# Reading a minibinder interface on a thioesterase

The binder covers a stretch of target surface where an exposed β-strand edge runs beside helices bearing aromatic and charged side chains. The target is a thioesterase from the Bacteroidota/Chlorobiota group, and the binder has 65 residues.

Target sequence: MDSEIIELESSTKIRVRYAETDKMGFVYNGMYFTYFEVGRTEMMRKAGLPYSELEKLGYQLPLVSAHVDFKSPAFYDDELEIVAHLKFEKKATMKINYNIFRDNSTIAEGYTVHSFINAVTKKPVRPPKVFIEALESASKQK

Starting binder: QDDPNRRSITVRFRLVVYYDEKTGKDKVLPVPPEIRLVAPPGNPFTAEEIEHLLKVLANPKVLHL

This is the structural model for those sequences.
Amino acid sequence: MDSEIIELESSTKIRVRYAETDKMGFVYNGMYFTYFEVGRTEMMRKAGLPYSELEKLGYQLPLVSAHVDFKSPAFYDDELEIVAHLKFEKKATMKINYNIFRDNSTIAEGYTVHSFINAVTKKPVRPPKVFIEALESASKQK
Amino acid sequence: QDDPNRRSITVRFRLVVYYDEKTGKDKVLPVPPEIRLVAPPGNPFTAEEIEHLLKVLANPKVLHL
């Protein structure tokens, strides 16, 4: 039980807006980090752990690393599917993987790594029990 | 990573404690000490693309879960 890996996956669709694109209508490469944020925010909301609830419990989860690989450009008015996948290993850092599709074609993929911080001490900590329990519950309810 | 035919962006952050005047409490903020850009020859990241990336990395919503 305590050694089990918890997996969550969430899919969200977005429409590329004009402000997200350059003059030629191509999505800026940096925009994909914002799309990753959309995907993980929805995943955590569905798990019952929106970031505001974690802050109320006395924790922060700052970003310590991010990566994106670009496979194909996306354009103004495309509908993109953002898939966030968490393989939670109960460590002091948490890695979320992302795939972004237009229809069935891969547009981009990557990851983010977040560190668990106690908001009072400002020091790294292991994931709190309430966080682990919420993810375990969410993974069973899919 | 070393594939010369693909573009990628890697960012690593250092965590900095700062005083948040709005809440009256200290908070931890990631500060990007390193951005690694990989692009094929003949298609480098432009200044506009980099400027936009820096704006994204300044967004508090991007900087946490």

All structures here are computed models, and every binding outcome is a prediction drawn from them, not a measurement.

At the start, the binder's first strand pairs with target residues 64 to 70, its helix lies against target Tyr28, Met31 and Phe33, and its tail reaches target Arg40 and Tyr51. Each variant is compared with the parent sequence, the best design up to that point.

## Val28 to Ala, His64 to Phe

What follows from changing the second strand and the tail together? The variant is superior by the score and becomes the parent sequence.

Binder Phe64 keeps the histidine's backbone hydrogen bond to target Arg40 and its contact with Tyr51, and adds packing against target Gln60 and Pro62. A nonpolar ring plausibly suits this patch. Binder Ala28 gives up a faint contact with target Lys122. Neither substitution is tested alone.

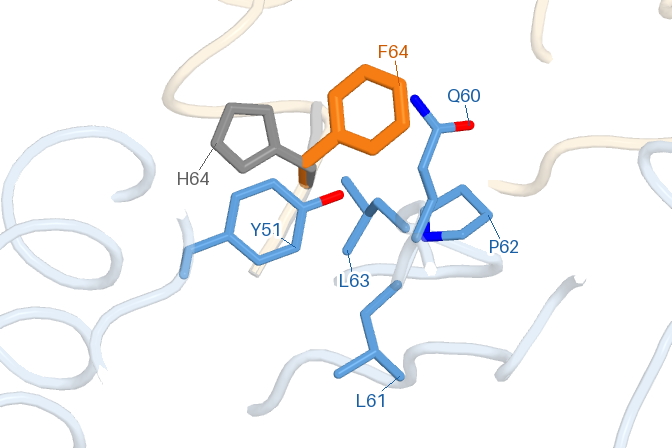
His64 to Phe near target Tyr51, Gln60 and Pro62, with the old side chain gray, the new one orange and target residues blue. The close-ups each come from a single predicted structure, whose polar contacts are dashed; the text counts only contacts that most of the models share.

## Ser8 to Ala, Leu15 to Tyr

How do these first-strand substitutions fare? The score is essentially unchanged, and the parent sequence stays.

Binder Ala8 rests against target Asp69 as serine does, so the hydroxyl seems dispensable. Binder Tyr15 only grazes target Pro62, where leucine has no steady contact.

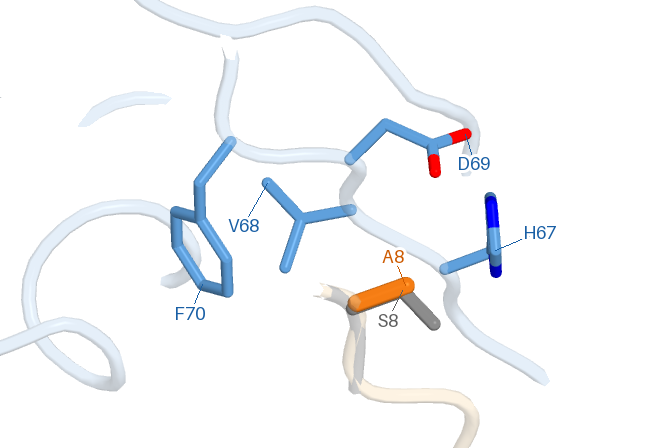
Ser8 to Ala beside target His67, Val68, Asp69 and Phe70.

## Arg6 to Ser, His52 to Ser, Val56 to Glu

What happens when one loop residue and two helix residues change? The result is inferior by the score.

Binder position 6 loses its salt bridge to target Asp69, and position 52 keeps target Tyr28 but loses Met31. Binder Glu56 packs against target Gly30 and Met31 and hydrogen bonds to Thr34, where valine has only glancing contacts. Partly burying a charge may cost more than these contacts return, though the losses could also be responsible.

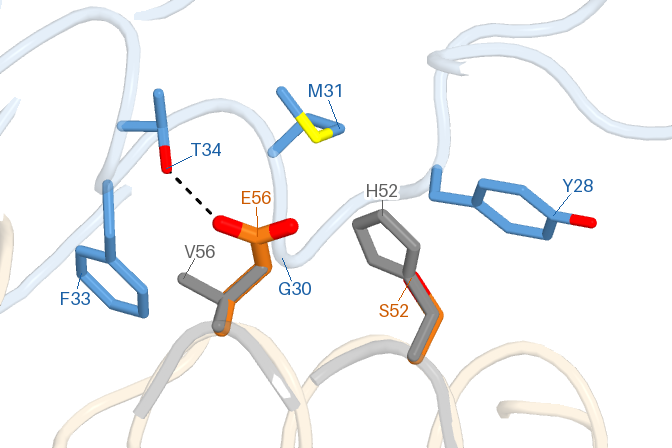
Val56 to Glu and His52 to Ser near target Tyr28, Gly30, Met31 and Thr34.

## His52 to Ser, Leu53 to His

What comes of altering two neighbors in the helix? By the score, this variant is far inferior.

Binder Ser52 leaves target Tyr28 and Met31 and just brushes Gly30. Binder His53 keeps leucine's contact with target Phe33, adds Asn29, Gly30 and Phe70, and hydrogen bonds to the Asn29 backbone. Meanwhile, binder Val11 loses target Phe33. A polar ring may disrupt this hydrophobic cluster despite touching more residues.

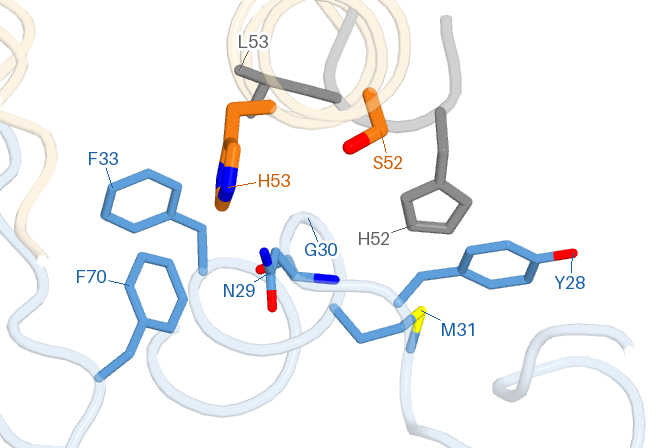
Leu53 to His and His52 to Ser among target Tyr28, Asn29, Gly30, Phe33 and Phe70.

## Val11 to Phe, Lys61 to Gln, Phe64 to Leu

How does adding a ring to the strand and removing one from the tail turn out? The combination is markedly inferior by the score.

Binder Phe11 retains target Phe33 and adds packing against Leu63 and Ala66, but the tail loosens. Binder positions 61, 62 and 64 all lose backbone hydrogen bonds to target Arg40. Gln61 hardly reaches target Glu37, and Leu64 loses target Tyr51. The loosened tail is a likely cause, although crowding by Phe11 remains possible.

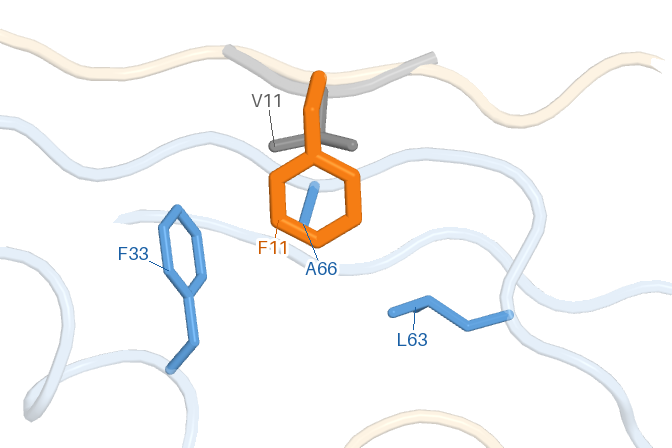
Val11 to Phe beside target Phe33, Leu63 and Ala66.

## Leu15 to Tyr, Val17 to Pro, Pro33 to Ala

What do these changes across both strands bring? They give a variant that is superior by the score, and all three carry forward in the new parent sequence.

Binder Tyr15 now packs against target Pro62 and Leu63 and hydrogen bonds to the Leu63 backbone. Binder positions 17 and 33 make no steady target contact before or after, yet binder Lys25 and Asp26 gain hydrogen bonds to target Glu55 and Gln60. Because Tyr15 brings no gain when paired with Ala8, the proline changes may help by reshaping the strands.

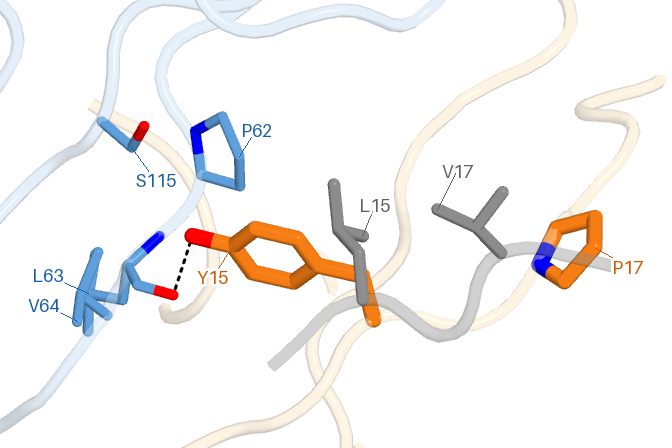
Leu15 to Tyr and Val17 to Pro, with the old binder laid onto the new pose, near target Pro62, Leu63, Val64 and Ser115.

## Asp26 to Asn, Val62 to Ile

Does the score respond to two conservative substitutions? It stays about level.

The backbone hydrogen bond from binder position 26 moves from target Gln60 to Lys122. Binder Ile62 trades target Phe33 and Thr34 for Glu37 while keeping its backbone bond to Arg40. These look like even exchanges.

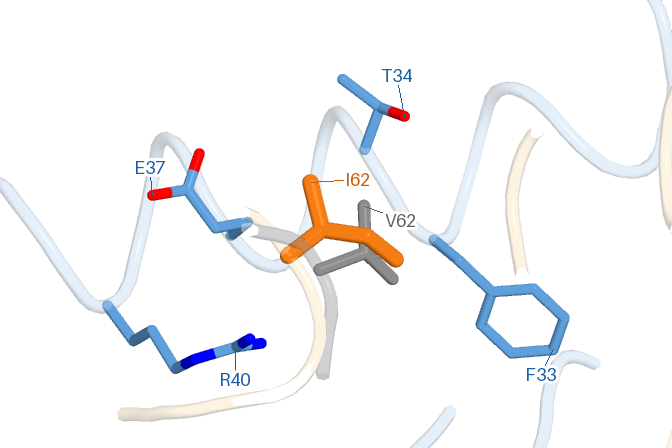
Val62 to Ile near target Phe33, Thr34, Glu37 and Arg40.

## Ile9 to Ser, Phe64 to Ile

Where does this strand and tail pair land? It is inferior to the parent sequence by the score.

Binder Ser9 still touches target Phe33 and Phe70 but loses Asn29 and the backbone hydrogen bond to His67. Binder Ile64 keeps its bond to target Arg40 but loses Tyr51 and Pro62. Both sites probably suffer from reduced nonpolar coverage.

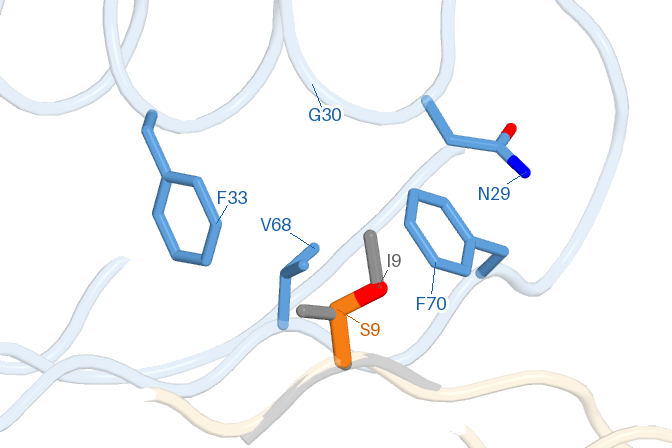
Ile9 to Ser among target Asn29, Phe33, Val68 and Phe70.

## Ser8 to Ala, Thr23 to Ser

What is the effect of trimming two small side chains? The variant roughly ties with the parent sequence.

Binder Ala8 again preserves the contact with target Asp69, and binder loop position 23 has no steady target contact either way. Binder Glu49 loses target Asn29 at no evident cost.

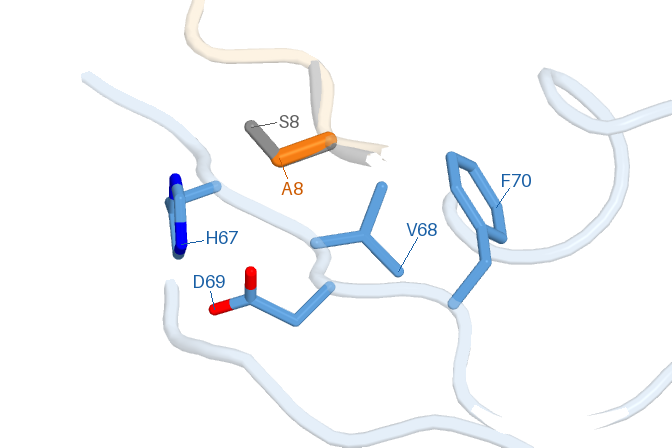
Ser8 to Ala along target residues His67 to Phe70.

## Lys27 to Arg, Phe64 to Tyr

How does the design take a different cation and a different ring? The score shows no clear difference.

Binder Arg27 keeps the salt bridge to target Glu55 and the packing against Gln60. Binder Tyr64 reproduces phenylalanine's contacts with target Arg40, Tyr51 and Pro62. Together with the leucine and isoleucine variants, this suggests a preference for a six-membered aromatic ring.

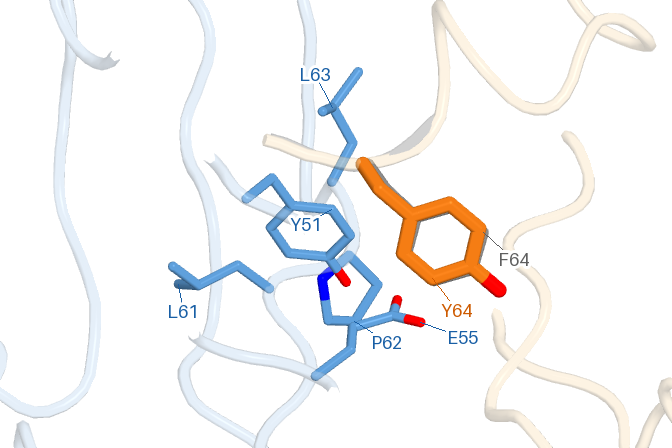
Phe64 to Tyr beside target Tyr51, Leu61 and Pro62.

## Arg6 to Ala, Ile9 to Leu, Leu65 to Arg

What results from changes near both ends of the binder? The score marks this variant as greatly inferior.

Binder Leu65 sits in a pocket lined by target Met44, Tyr51, Leu61, Met94 and His114. Arg65 keeps only Tyr51 among these and loses the backbone pairing with Leu61. A charged group is presumably unwelcome in so nonpolar a site, especially beside target Arg40. Binder Leu9 preserves isoleucine's contacts and Ala6 sheds only faint ones, making position 65 the leading suspect.

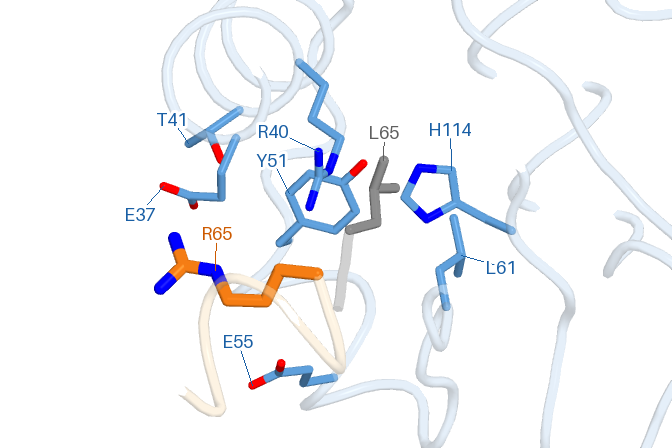
Leu65 to Arg near target Arg40, Tyr51, Leu61 and His114.

## Ser8 to Ile, Val62 to Asp, Leu65 to Tyr

How does one strand substitution combine with two in the tail? The outcome is inferior by the score.

Binder Tyr65 loses the same pocket contacts as arginine, so an aromatic ring appears to be no replacement for leucine. Binder Asp62 hydrogen bonds to target Thr34, but loses Phe33 and brings a negative charge close to Glu37. Binder Ile8 still rests against target Asp69.

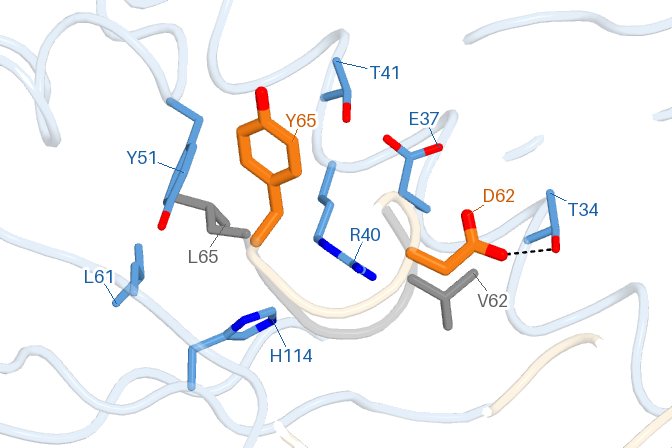
Leu65 to Tyr and Val62 to Asp near target Thr34, Glu37, Arg40, Tyr51 and Leu61.

## Tyr15 to Pro, Ala28 to Val, His52 to Asn

What happens with a substitution in each strand and one in the helix? The variant is about even with the parent sequence.

Binder Pro15 loses all of tyrosine's steady contacts, and Asn52 keeps target Tyr28 but not Met31. Binder Val28 retains its backbone bond to target Gln60 and adds Lys122. The contacts do not fully explain the tie, but neither Tyr15 nor His52 seems essential.

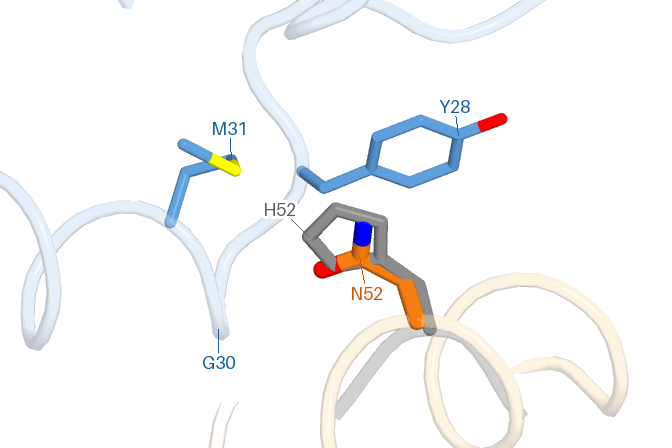
His52 to Asn beside target Tyr28, Gly30 and Met31.

## Tyr15 to Leu, Ala28 to Val

What does restoring two starting residues do? It leaves the score much the same.

Binder Leu15 gives up target Leu63 but packs against Pro62, Val64 and Ile117, while binder Val28 adds target Pro62, Ile117 and Lys122. This nonpolar packing may offset the lost polar links from binder residues 25 to 27. The tie suggests that the earlier gains do not depend on Tyr15 or Ala28.

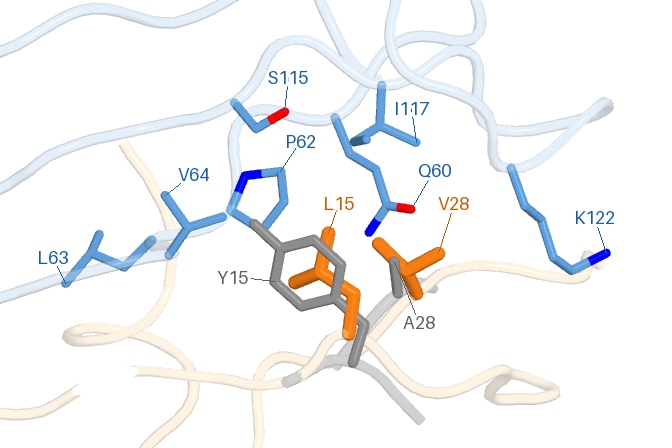
Tyr15 to Leu and Ala28 to Val near target Pro62, Val64, Ile117 and Lys122.

## Ile9 to Leu, Leu63 to Asp

How do a strand isomer and an acidic tail residue perform? They are far inferior by the score.

Binder Asp63 loses the backbone pairing with target Leu63, and binder residues 25 to 27 lose their polar links. The charge may unseat the tail. Binder Leu9 keeps target Phe33 and Phe70 but loses Asn29 and His67. Both variants containing Leu9 fare badly, so it may share the blame.

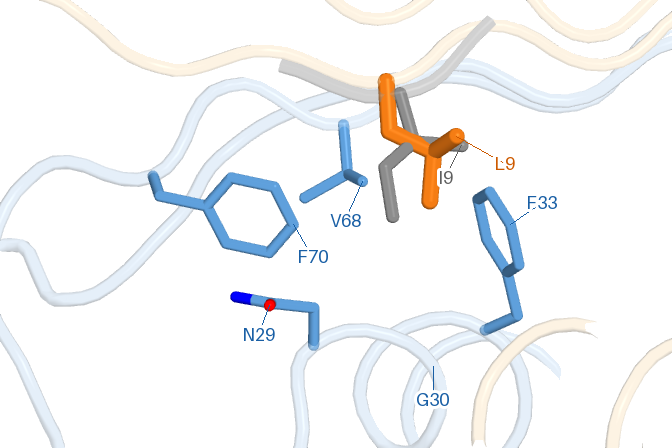
Ile9 to Leu among target Asn29, Phe33, Val68 and Phe70.

## Phe13 to Tyr, Leu53 to Gln

What follows from adding polar groups to the strand and helix? By the score, the variant is strongly inferior.

Binder Tyr13 keeps target Leu63, Val64 and Ser65, and binder Gln53 still touches target Phe33, so these contacts explain little. Burying unsatisfied polar groups is a plausible cost, consistent with the His53 variant.

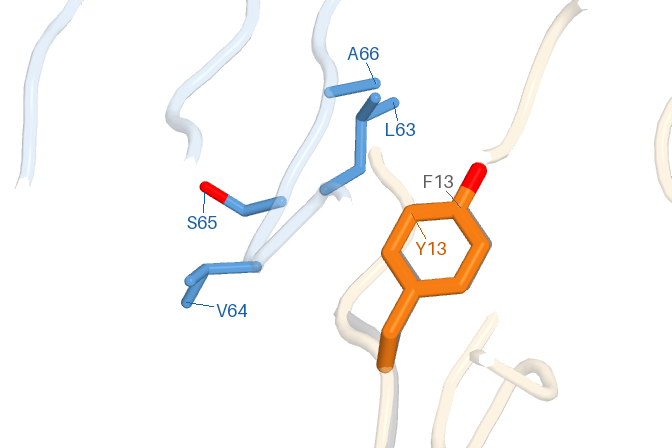
Phe13 to Tyr along target Leu63, Val64, Ser65 and Ala66.

## What the target asks of a binder

The best design overall carries Leu15 to Tyr, Val17 to Pro, Val28 to Ala, Pro33 to Ala and His64 to Phe. It is superior to the start by the score, and its interface is predicted with confidence.

Final binder: QDDPNRRSITVRFRYVPYYDEKTGKDKALPVPAEIRLVAPPGNPFTAEEIEHLLKVLANPKVLFL

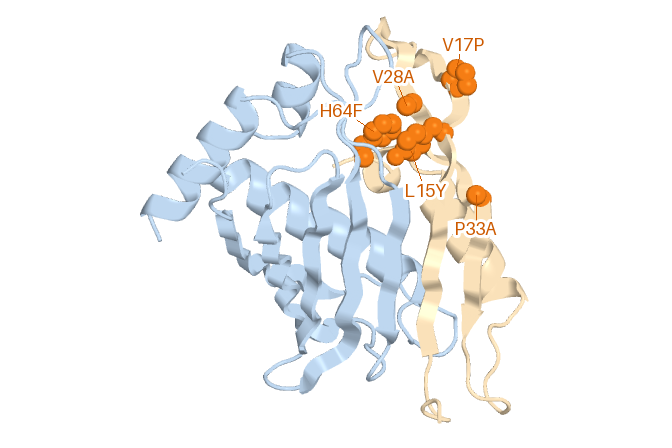
The whole final complex, with the target pale blue, the binder pale orange and side chains that differ from the start as orange spheres.

The predictions favor a first strand paired with target residues 64 to 70, with nonpolar Ile9, Val11 and Phe13 on the binder and its helix residue Leu53 against target Phe33. In the binder's tail, they favor valine or isoleucine at 62, leucine at 63, phenylalanine or tyrosine at 64, and leucine at 65 to fill the pocket by target Met44 and Met94. The tail's backbone should stay bonded to target Arg40. Binder positions 8, 15, 23, 26 and 28 appear tolerant, and 27 accepts lysine or arginine.

Although every substitution is judged in combination, the predictions argue against polar residues at binder positions 9 and 53, acidic residues at 62 and 63, aliphatic residues at 64, and arginine or tyrosine at 65.